Mutating a nanobody against a Polynucleobacter polyketide cyclase

The target is a polyketide cyclase / dehydrase and lipid transport protein from Polynucleobacter.

Target sequence: MRLIKTNIQFQAKFLSLIRVPMIFMSLPVFSQNTQHGVRTFNWIDAMKEMLLRGFHTIHSGSPVFKILFTLMALILSPYSRADQSSSPYDLKVSIDRVGAGFSIEASYIASVSQCEAYTFLTDYEDVRMTPGLIESKVKKREGNKVTIERLIEERVLLFPLRMHSVLEYTEQLNQGLNFVQTKGDSKVYSGSWRLKTGDKGVQVRYQAFLEPNSSVPKGVIEYFMKNNMQKSFENIAQAMDKNRDTLSLACR

Starting nanobody, numbered sequentially along the chain: QVQLVESGGGLVQAGGSLRLSCVVSGSISSNNLMGWYRQAPGKQRELVAAIKYGGKTVYVDSVKGRFTISKDNAKKTVYLQMNSLKPEDTADYFCNLRWWSGTYQEVWGQGTQVTVSS

Folding the sequences together gives this model.
């Protein structure tokens, strides 16, 4: 009984860590680079094995728990390191601790028009790059304000875990978006997208503040965000670029 | 490995109809973009229509109102219903599938010929 309850607490802590990447999936057209195909299996399988080993030793307060935690961080480090030797989009990602949360900034350049980039970012119902995503729906539109609701289901061992996120977007036609989480798994999540035509194409700028609802140490969260966000923004930039032909139809 | 197989092309008189089918074999993510492209002799391949997993569709202006793209997720099949065909619609028609599996993925079919006689 006690060991089962302790194992559930570890699963809840790891699920809080996983929520940080899933919060990014409430962005328009976002994918976890490690989770597609066997994405969540690889990540979750590694965490399951570490959790099971910790289950055997956790109630002893032993050095094995410290070793297991260190090994988990080392295993996830190479997998979370998405820094490739080059980025064709001049991608820049910065993550800083600010108070109880994180300030997140990213920018990239895409060879699309400002209208095409905006069309991509406002396609709220078509960001289904993650197999666990059950629903992403526009629930309400009032002028330039759009409320979307996302439902994600993940299997952890034998237990389905459903996660809800409700975001309110404020649209500025062809210029950008503001967004705020009104309900969901983070304590705070808000930010903006901005589009500006420049010499090399459209500069896409993302800025957000995120306060996770998690007992995982902030240093661990920051490490995962730095590696996962680099790859995630590369995937967004590539998706925007590679789908220009469909986007341009909305911008004729 | 993912493959696309088109069928349903052929010869038809102007004003007639054809229905193209594209069957996906292999495993893909559910979040994908499927589309139809065409290439007339001596011309570049152009987008005709596309449909996203959520069912949202886009069309090139020259086919709006005449062509309808649809899909059957259970059969892993995308369709292009082509009505009121014109000689200008004569081309090789290609199915395209795009998805993200850690990286960008794209697959093309071999194509099916559509010939519209006047």
């Amino acid at each position: 009984m006690r060991l089962i309850k302790t194992n559930i607490q570890f699963q809840a802590k790891f699920l809080s860590l996983i929520r940080v990447p899933m919060i990014f999936m409430s962005l328009p057209v976002f994918s976890q680079n490690t989770q597609h195909g066997v994405r969540t299996f690889n990540w979750i399988d590694a965490m399951k094995e570490m959790l099971l080993r910790g289950f055997h030793t956790i109630h002893s307060g032993s050095p094995v728990f410290k070793i297991l935690f260190t090994l988990m961080a080392l295993i996830l480090s190479p997998y979370s390191r998405a820094d490739q030797s080059s980025s064709p989009y001049d991608l820049k990602v910065s993550i800083d601790r600010v108070g109880a949360g994180f300030s997140i900034e990213a920018s990239y350049i895409a060879s699309v028009s400002q209208c095409e980039a905006y069309t991509f970012l406002t396609d709220y119902e078509d960001v289904r790059m993650t197999p666990g995503l059950i629903e992403s729906k526009v629930k309400k539109r009032e002028g330039n304000k759009v409320t979307i609701e996302r439902l994600i289901e993940e299997r952890v061992l034998l237990f389905p875990l459903r996660m809800h996120s409700v975001l309110e977007y404020t649209e500025q036609l062809n210029q950008g978006l503001n967004f705020v989480q009104t309900k969901g798994d983070s304590k705070v999540y808000s930010g903006s997208w901005r589009l500006k035509t420049g010499d090399k194409g459209v500069q896409v700028r993302y800025q957000a503040f995120l306060e996770p609802n998690s007992s995982v140490p902030k240093g661990v969260i920051e490490y995962f965000m730095k590696n996962n966000m680099q790859k995630s923004f590369e995937n967004i930039a590539q998706a925007m670029d590679k789908n220009r032909d469909t986007l341009s139809l909305a911008c004729r | 490995q993912v493959q696309l197989v088109e069928s349903g092309g052929g010869l038809v008189q102007a004003g007639g109809s054809l229905r193209l089918s594209c069957v996906v074999s292999g495993s893909i993510s559910s979040n994908n973009l499927m589309g139809w492209y065409r290439q007339a002799p001596g011309k570049q391949r152009e987008l005709v229509a596309a449909i996203k997993y959520g069912g949202k569709t886009v069309y090139v202006d020259s086919v709006k109102g005449r062509f309808t793209i649809s899909k059957d997720n259970a059969k892993k099949t995308v369709y292009l219903q082509m009505n009121s065909l014109k000689p200008e619609d004569t081309a090789d028609y290609f199915c395209n599938l795009r998805w993200w599996s850690g990286t960008y993925q794209e697959v093309w079919g071999q194509g099916t010929q559509v010939t519209v006689s006047s």

All structures and binding effects described here are computed predictions, not measurements.

Mutant 1. Changing Trp100 to Arg and Tyr104 to Arg, both in the nanobody's CDR3, makes predicted binding far weaker. In the starting design, Trp100 lies against the target's Met129, Asn235 and Ala239, and Tyr104 against its Gln238 and Lys242. The mutant cannot be placed reliably on the target, so its contacts are unknown. Flexible, charged arginines are probably poor substitutes for broad aromatic rings, especially beside a lysine, but neither mutation can be blamed alone. The starting design remains the running best.

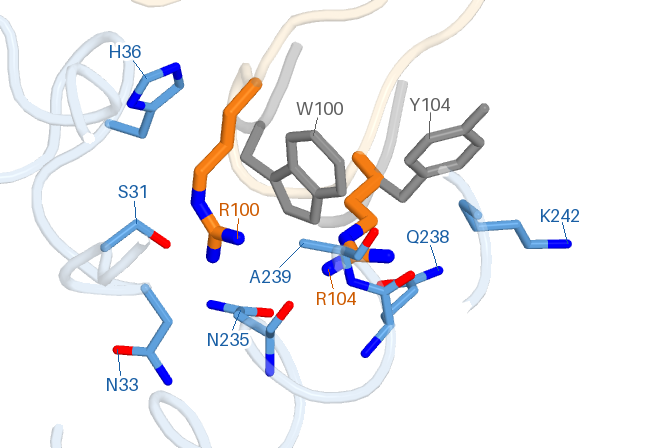
Trp100 to Arg and Tyr104 to Arg are overlaid on the earlier pose, with old side chains in gray, new ones in orange and target residues, including Asn235, Gln238, Ala239 and Lys242, in blue. The close-ups each come from a single predicted structure, whose polar contacts are dashed; a bond that most other predictions lack is treated as absent in the text.

Mutant 2. With Ser29 to Val in CDR1 and Tyr59 to Phe in CDR2, the design ranks about the same. Position 29 has no lasting contact with either side chain, and both rings at position 59 only graze the target's Leu249. The two lost hydroxyls appear to matter little, and neither mutation is kept.

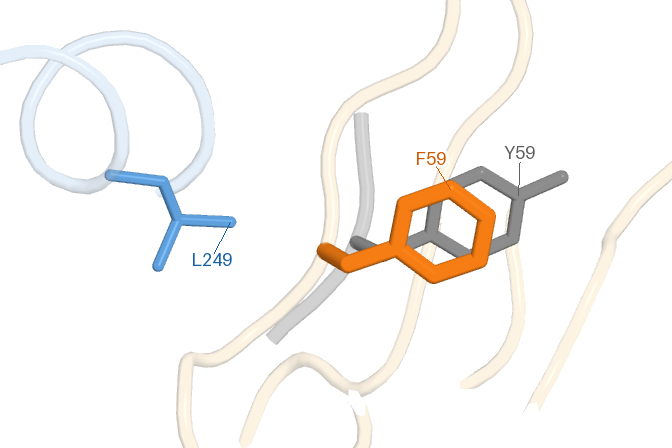
Tyr59 to Phe is shown beside the target's Leu249.

Mutant 3. Asn31 to Val in CDR1 leaves predicted affinity essentially unchanged. The asparagine hydrogen bonds to the backbone of the target's Arg128 and rests against that residue and Met129. Valine gives up these contacts, but the nanobody's Asn32 now meets the target's Arg128, and its Tyr53 meets the target's Val127. These gains may offset the loss. The running best keeps its asparagine.

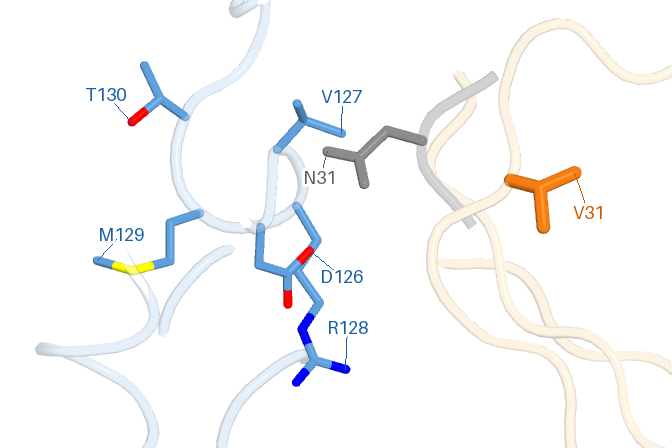
Asn31 to Val is shown with the target stretch from Asp126 to Thr130.

Mutant 4. Lys52 to Leu in CDR2, together with Tyr104 to Leu, is predicted to destabilize the complex severely. Lys52 forms salt bridges with the target's Asp123 and Asp126, which leucine cannot make, and a leucine at 104 offers no flat ring to the target's Gln238 and Lys242. No dependable binding geometry emerges for the mutant. Either loss, or both, could be responsible, and the pair is discarded.

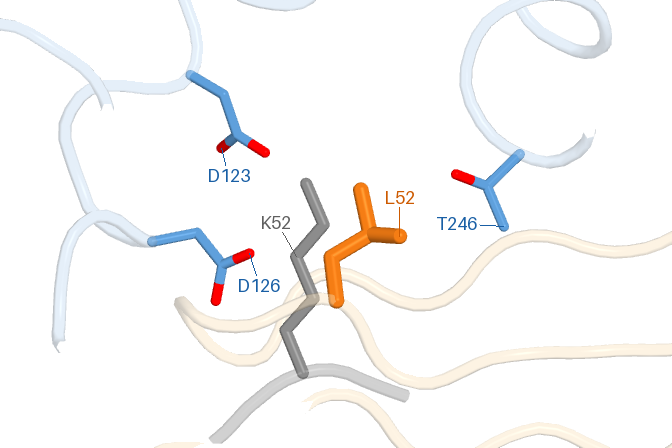
Lys52 to Leu is overlaid on the earlier pose near the target's Asp123, Asp126 and Thr246.

Mutant 5. Combining Ser30 to Arg in CDR1 with Gly54 to Ser in CDR2 gives a design that ranks better. Ser30 only brushes the target's Arg128, and the arginine replacing it finds no regular partner. At position 54, glycine's faint contact with the target's Asp126 gives way to hydrogen bonds from both the serine's backbone and its side chain. The same aspartate gains a backbone hydrogen bond from the nanobody's Tyr53 and a salt bridge with its Lys56. A small hydroxyl suits a carboxylate, so this network plausibly helps, though the two mutations are not tested separately. Both enter the running best.

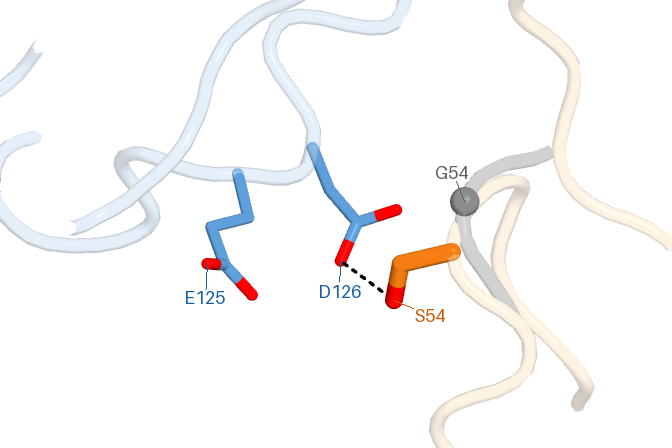
Gly54 to Ser is shown with the target's Glu125 and Asp126.

Mutant 6. Predicted affinity is lower after Ser54 to Gly and Thr57 to Ser, both in CDR2. The serine's hydrogen bonds to the target's Asp126 disappear, as does the one from the nanobody's Tyr53, and its Lys56 loses the salt bridges to the target's Asp123 and Asp126. Position 57 makes no sustained contact before or after. This supports the idea that Ser54 organizes the loop, although an indirect effect of Ser57 is possible. Neither mutation is carried forward.

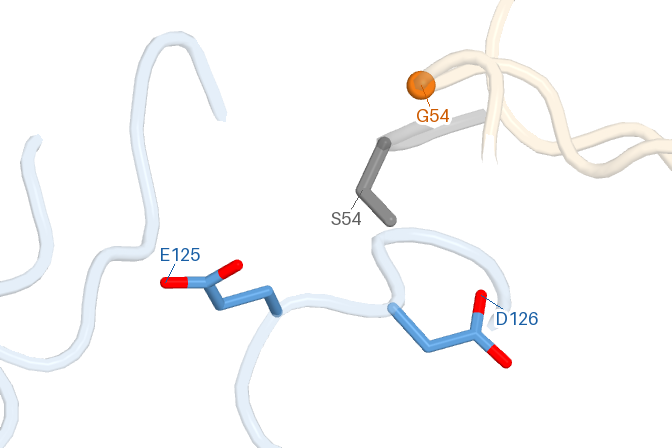
Ser54 to Gly is shown next to the target's Glu125 and Asp126.

Mutant 7. Lys52 to Glu ranks worse. In the running best, the lysine pairs with the target's Asp123 while sitting near its positive Arg128. Glutamate forms a salt bridge with that arginine, but brings negative charge close to the target's Asp123 and Asp126, and the nanobody's Tyr53 and Ser54 lose their hydrogen bonds to the latter. Repulsion in this acidic patch seems to outweigh gains elsewhere, including a salt bridge from the nanobody's Glu106 to the target's Lys242. Lys52 stays.

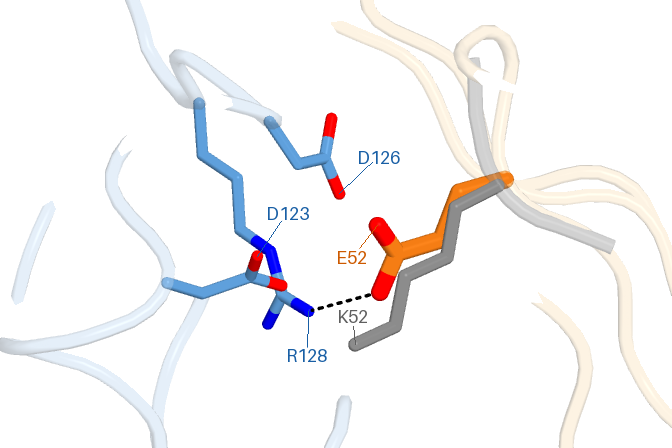
Lys52 to Glu is shown among the target's Asp123, Asp126 and Arg128.

Mutant 8. Thr103 to Gly in CDR3 makes no appreciable difference to predicted binding. Threonine has no persistent contact, and glycine only skims the target's Ser31, so the side chain seems to contribute little. The running best is unchanged.

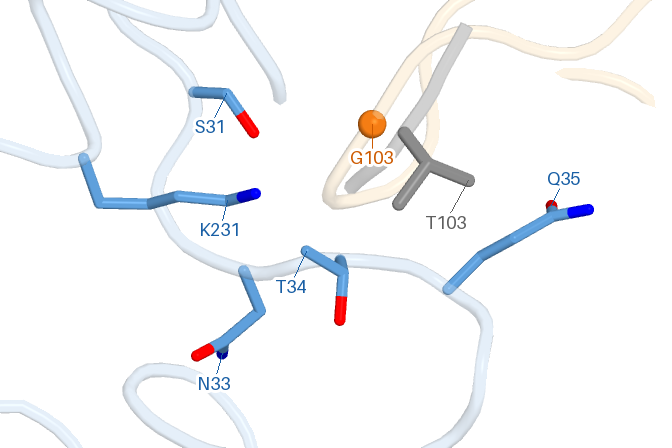
Thr103 to Gly is shown with target residues including Ser31, Asn33 and Lys231.

Mutant 9. Asn31 to Ile is predicted to stabilize the complex. In the running best, the asparagine hydrogen bonds to the target's backbone at Val127 and Thr130 and lies against its Val127, Arg128 and Leu133. Isoleucine retains only a light touch on that arginine. The nanobody also shifts, and its Tyr104 trades contact with the target's Gln238 for Ala239. The local contacts do not explain the gain, and hydrophobicity alone is a doubtful reason because valine is neutral in the earlier background. The altered pose may contribute. Ile31 joins the running best.

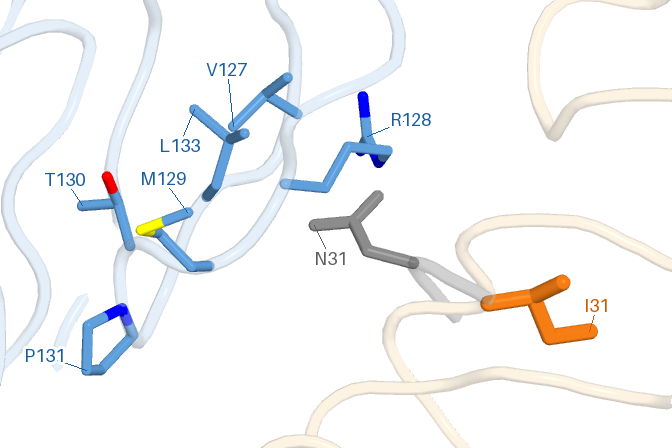
Asn31 to Ile is shown with target residues including Val127, Arg128, Thr130 and Leu133.

Mutant 10. The design carrying Trp100 to Tyr ranks about level with the running best. Tryptophan spans the target's Arg128, Met129, Asn235 and Ala239. The smaller tyrosine keeps contact with the methionine and hydrogen bonds to the asparagine, which may compensate for its narrower coverage. Trp100 is retained.

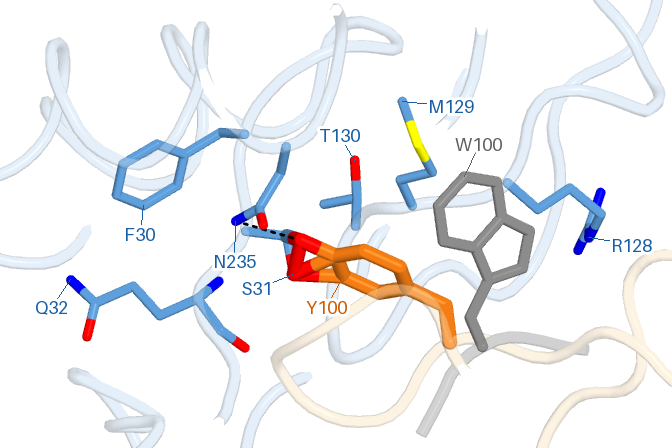
Trp100 to Tyr is shown with target residues including Arg128, Met129 and Asn235.

Mutant 11. Predicted affinity holds steady with Arg30 to Met. The arginine, which by now leans on the target's Met129, gives way to a methionine against the target's Arg128, and the nanobody's Tyr104 regains the target's Gln238. A positive charge at position 30 thus appears unnecessary, but the mutation is not adopted.

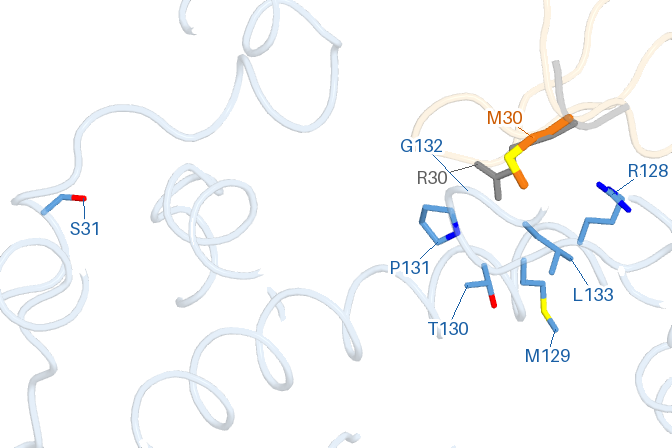
Arg30 to Met is shown along the target stretch from Arg128 to Leu133.

Mutant 12. Ala50 to Gly in CDR2 is predicted neither to stabilize nor to destabilize the complex. Removing the methyl group ends a marginal contact with the target's Thr246, while the nanobody's Arg30 picks up the target's Thr130 and Pro131. These changes seem either minor or balanced, and Ala50 remains.

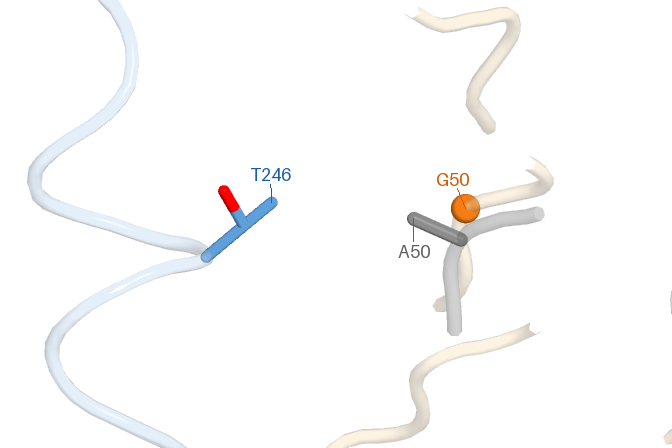
Ala50 to Gly is shown beside the target's Thr246.

Mutant 13. Tyr104 to Phe leaves the ranking much as it is. Tyrosine rests against the target's Ala239 and Lys242 and hydrogen bonds to its Asn243. Phenylalanine loses that bond, keeps the other contacts and adds the target's Gln238. The ring therefore seems more useful than the hydroxyl on this helical surface. The running best keeps Tyr104.

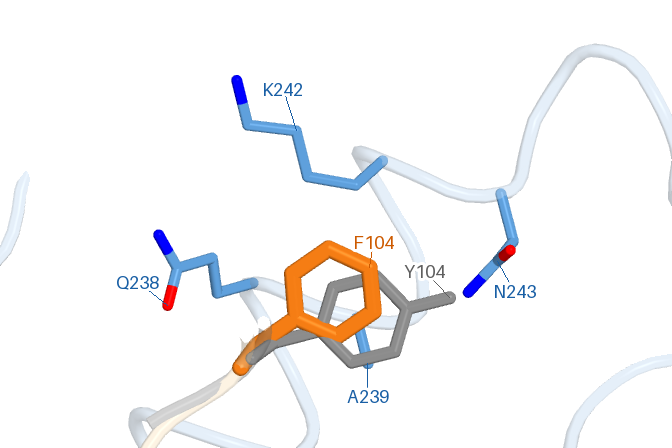
Tyr104 to Phe is shown with the target's Gln238, Ala239, Lys242 and Asn243.

Mutant 14. With Gly102 to Ser in CDR3, predicted binding is stronger. Both residues hydrogen bond through their backbone to the target's Asn235, and the new contacts come from their neighbours. The nanobody's Trp100 adds a backbone hydrogen bond to that asparagine and reaches the target's Asn243, while its Tyr104 meets the target's Gln238. Serine is less flexible than glycine and may hold the loop in a shape that fits the helix. The mutation is kept.

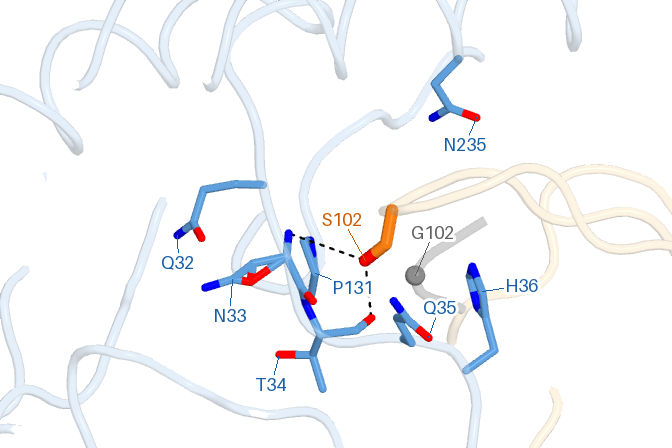
Gly102 to Ser is shown with target residues including Asn33, Pro131 and Asn235.

The best design overall is mutant 14, which carries Ser30 to Arg, Asn31 to Ile, Gly54 to Ser and Gly102 to Ser. It ranks far better than the starting nanobody, and its interface is predicted with confidence.

Final sequence: QVQLVESGGGLVQAGGSLRLSCVVSGSISRINLMGWYRQAPGKQRELVAAIKYSGKTVYVDSVKGRFTISKDNAKKTVYLQMNSLKPEDTADYFCNLRWWSSTYQEVWGQGTQVTVSS

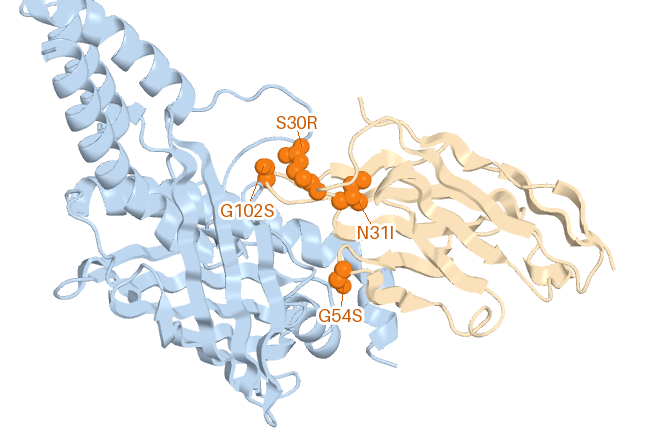
The final complex is shown with the target in pale blue, the nanobody in pale orange and side chains that differ from the start as orange spheres.

The predictions favor a binder that meets the target's acidic loop residues, Asp123 and Asp126, with positive charges and hydrogen bond donors. CDR2 supplies these through Lys52, Lys56, the Tyr53 backbone and the small, polar Ser54. Against the target's Met129 and its helix from Asn235 to Asn243, they favor aromatic rings in CDR3, Trp or Tyr at 100 and Tyr or Phe at 104, with serine rather than glycine at 102. The nanobody's Arg98 and Tyr37 engage the target's Asp245, and its hydrophobic Leu47, Val58 and Val60 cover the target's Thr246 and Leu249, though no mutant tests these positions.

Isoleucine is favored at nanobody position 31 for reasons the contacts leave open, while positions 29, 30, 50, 59 and 103 tolerate the substitutions tried. The predictions argue against a negative charge at 52 and, on the evidence of paired mutations, against removing Ser54, placing leucines at 52 and 104, or exchanging the aromatic rings at 100 and 104 for arginines.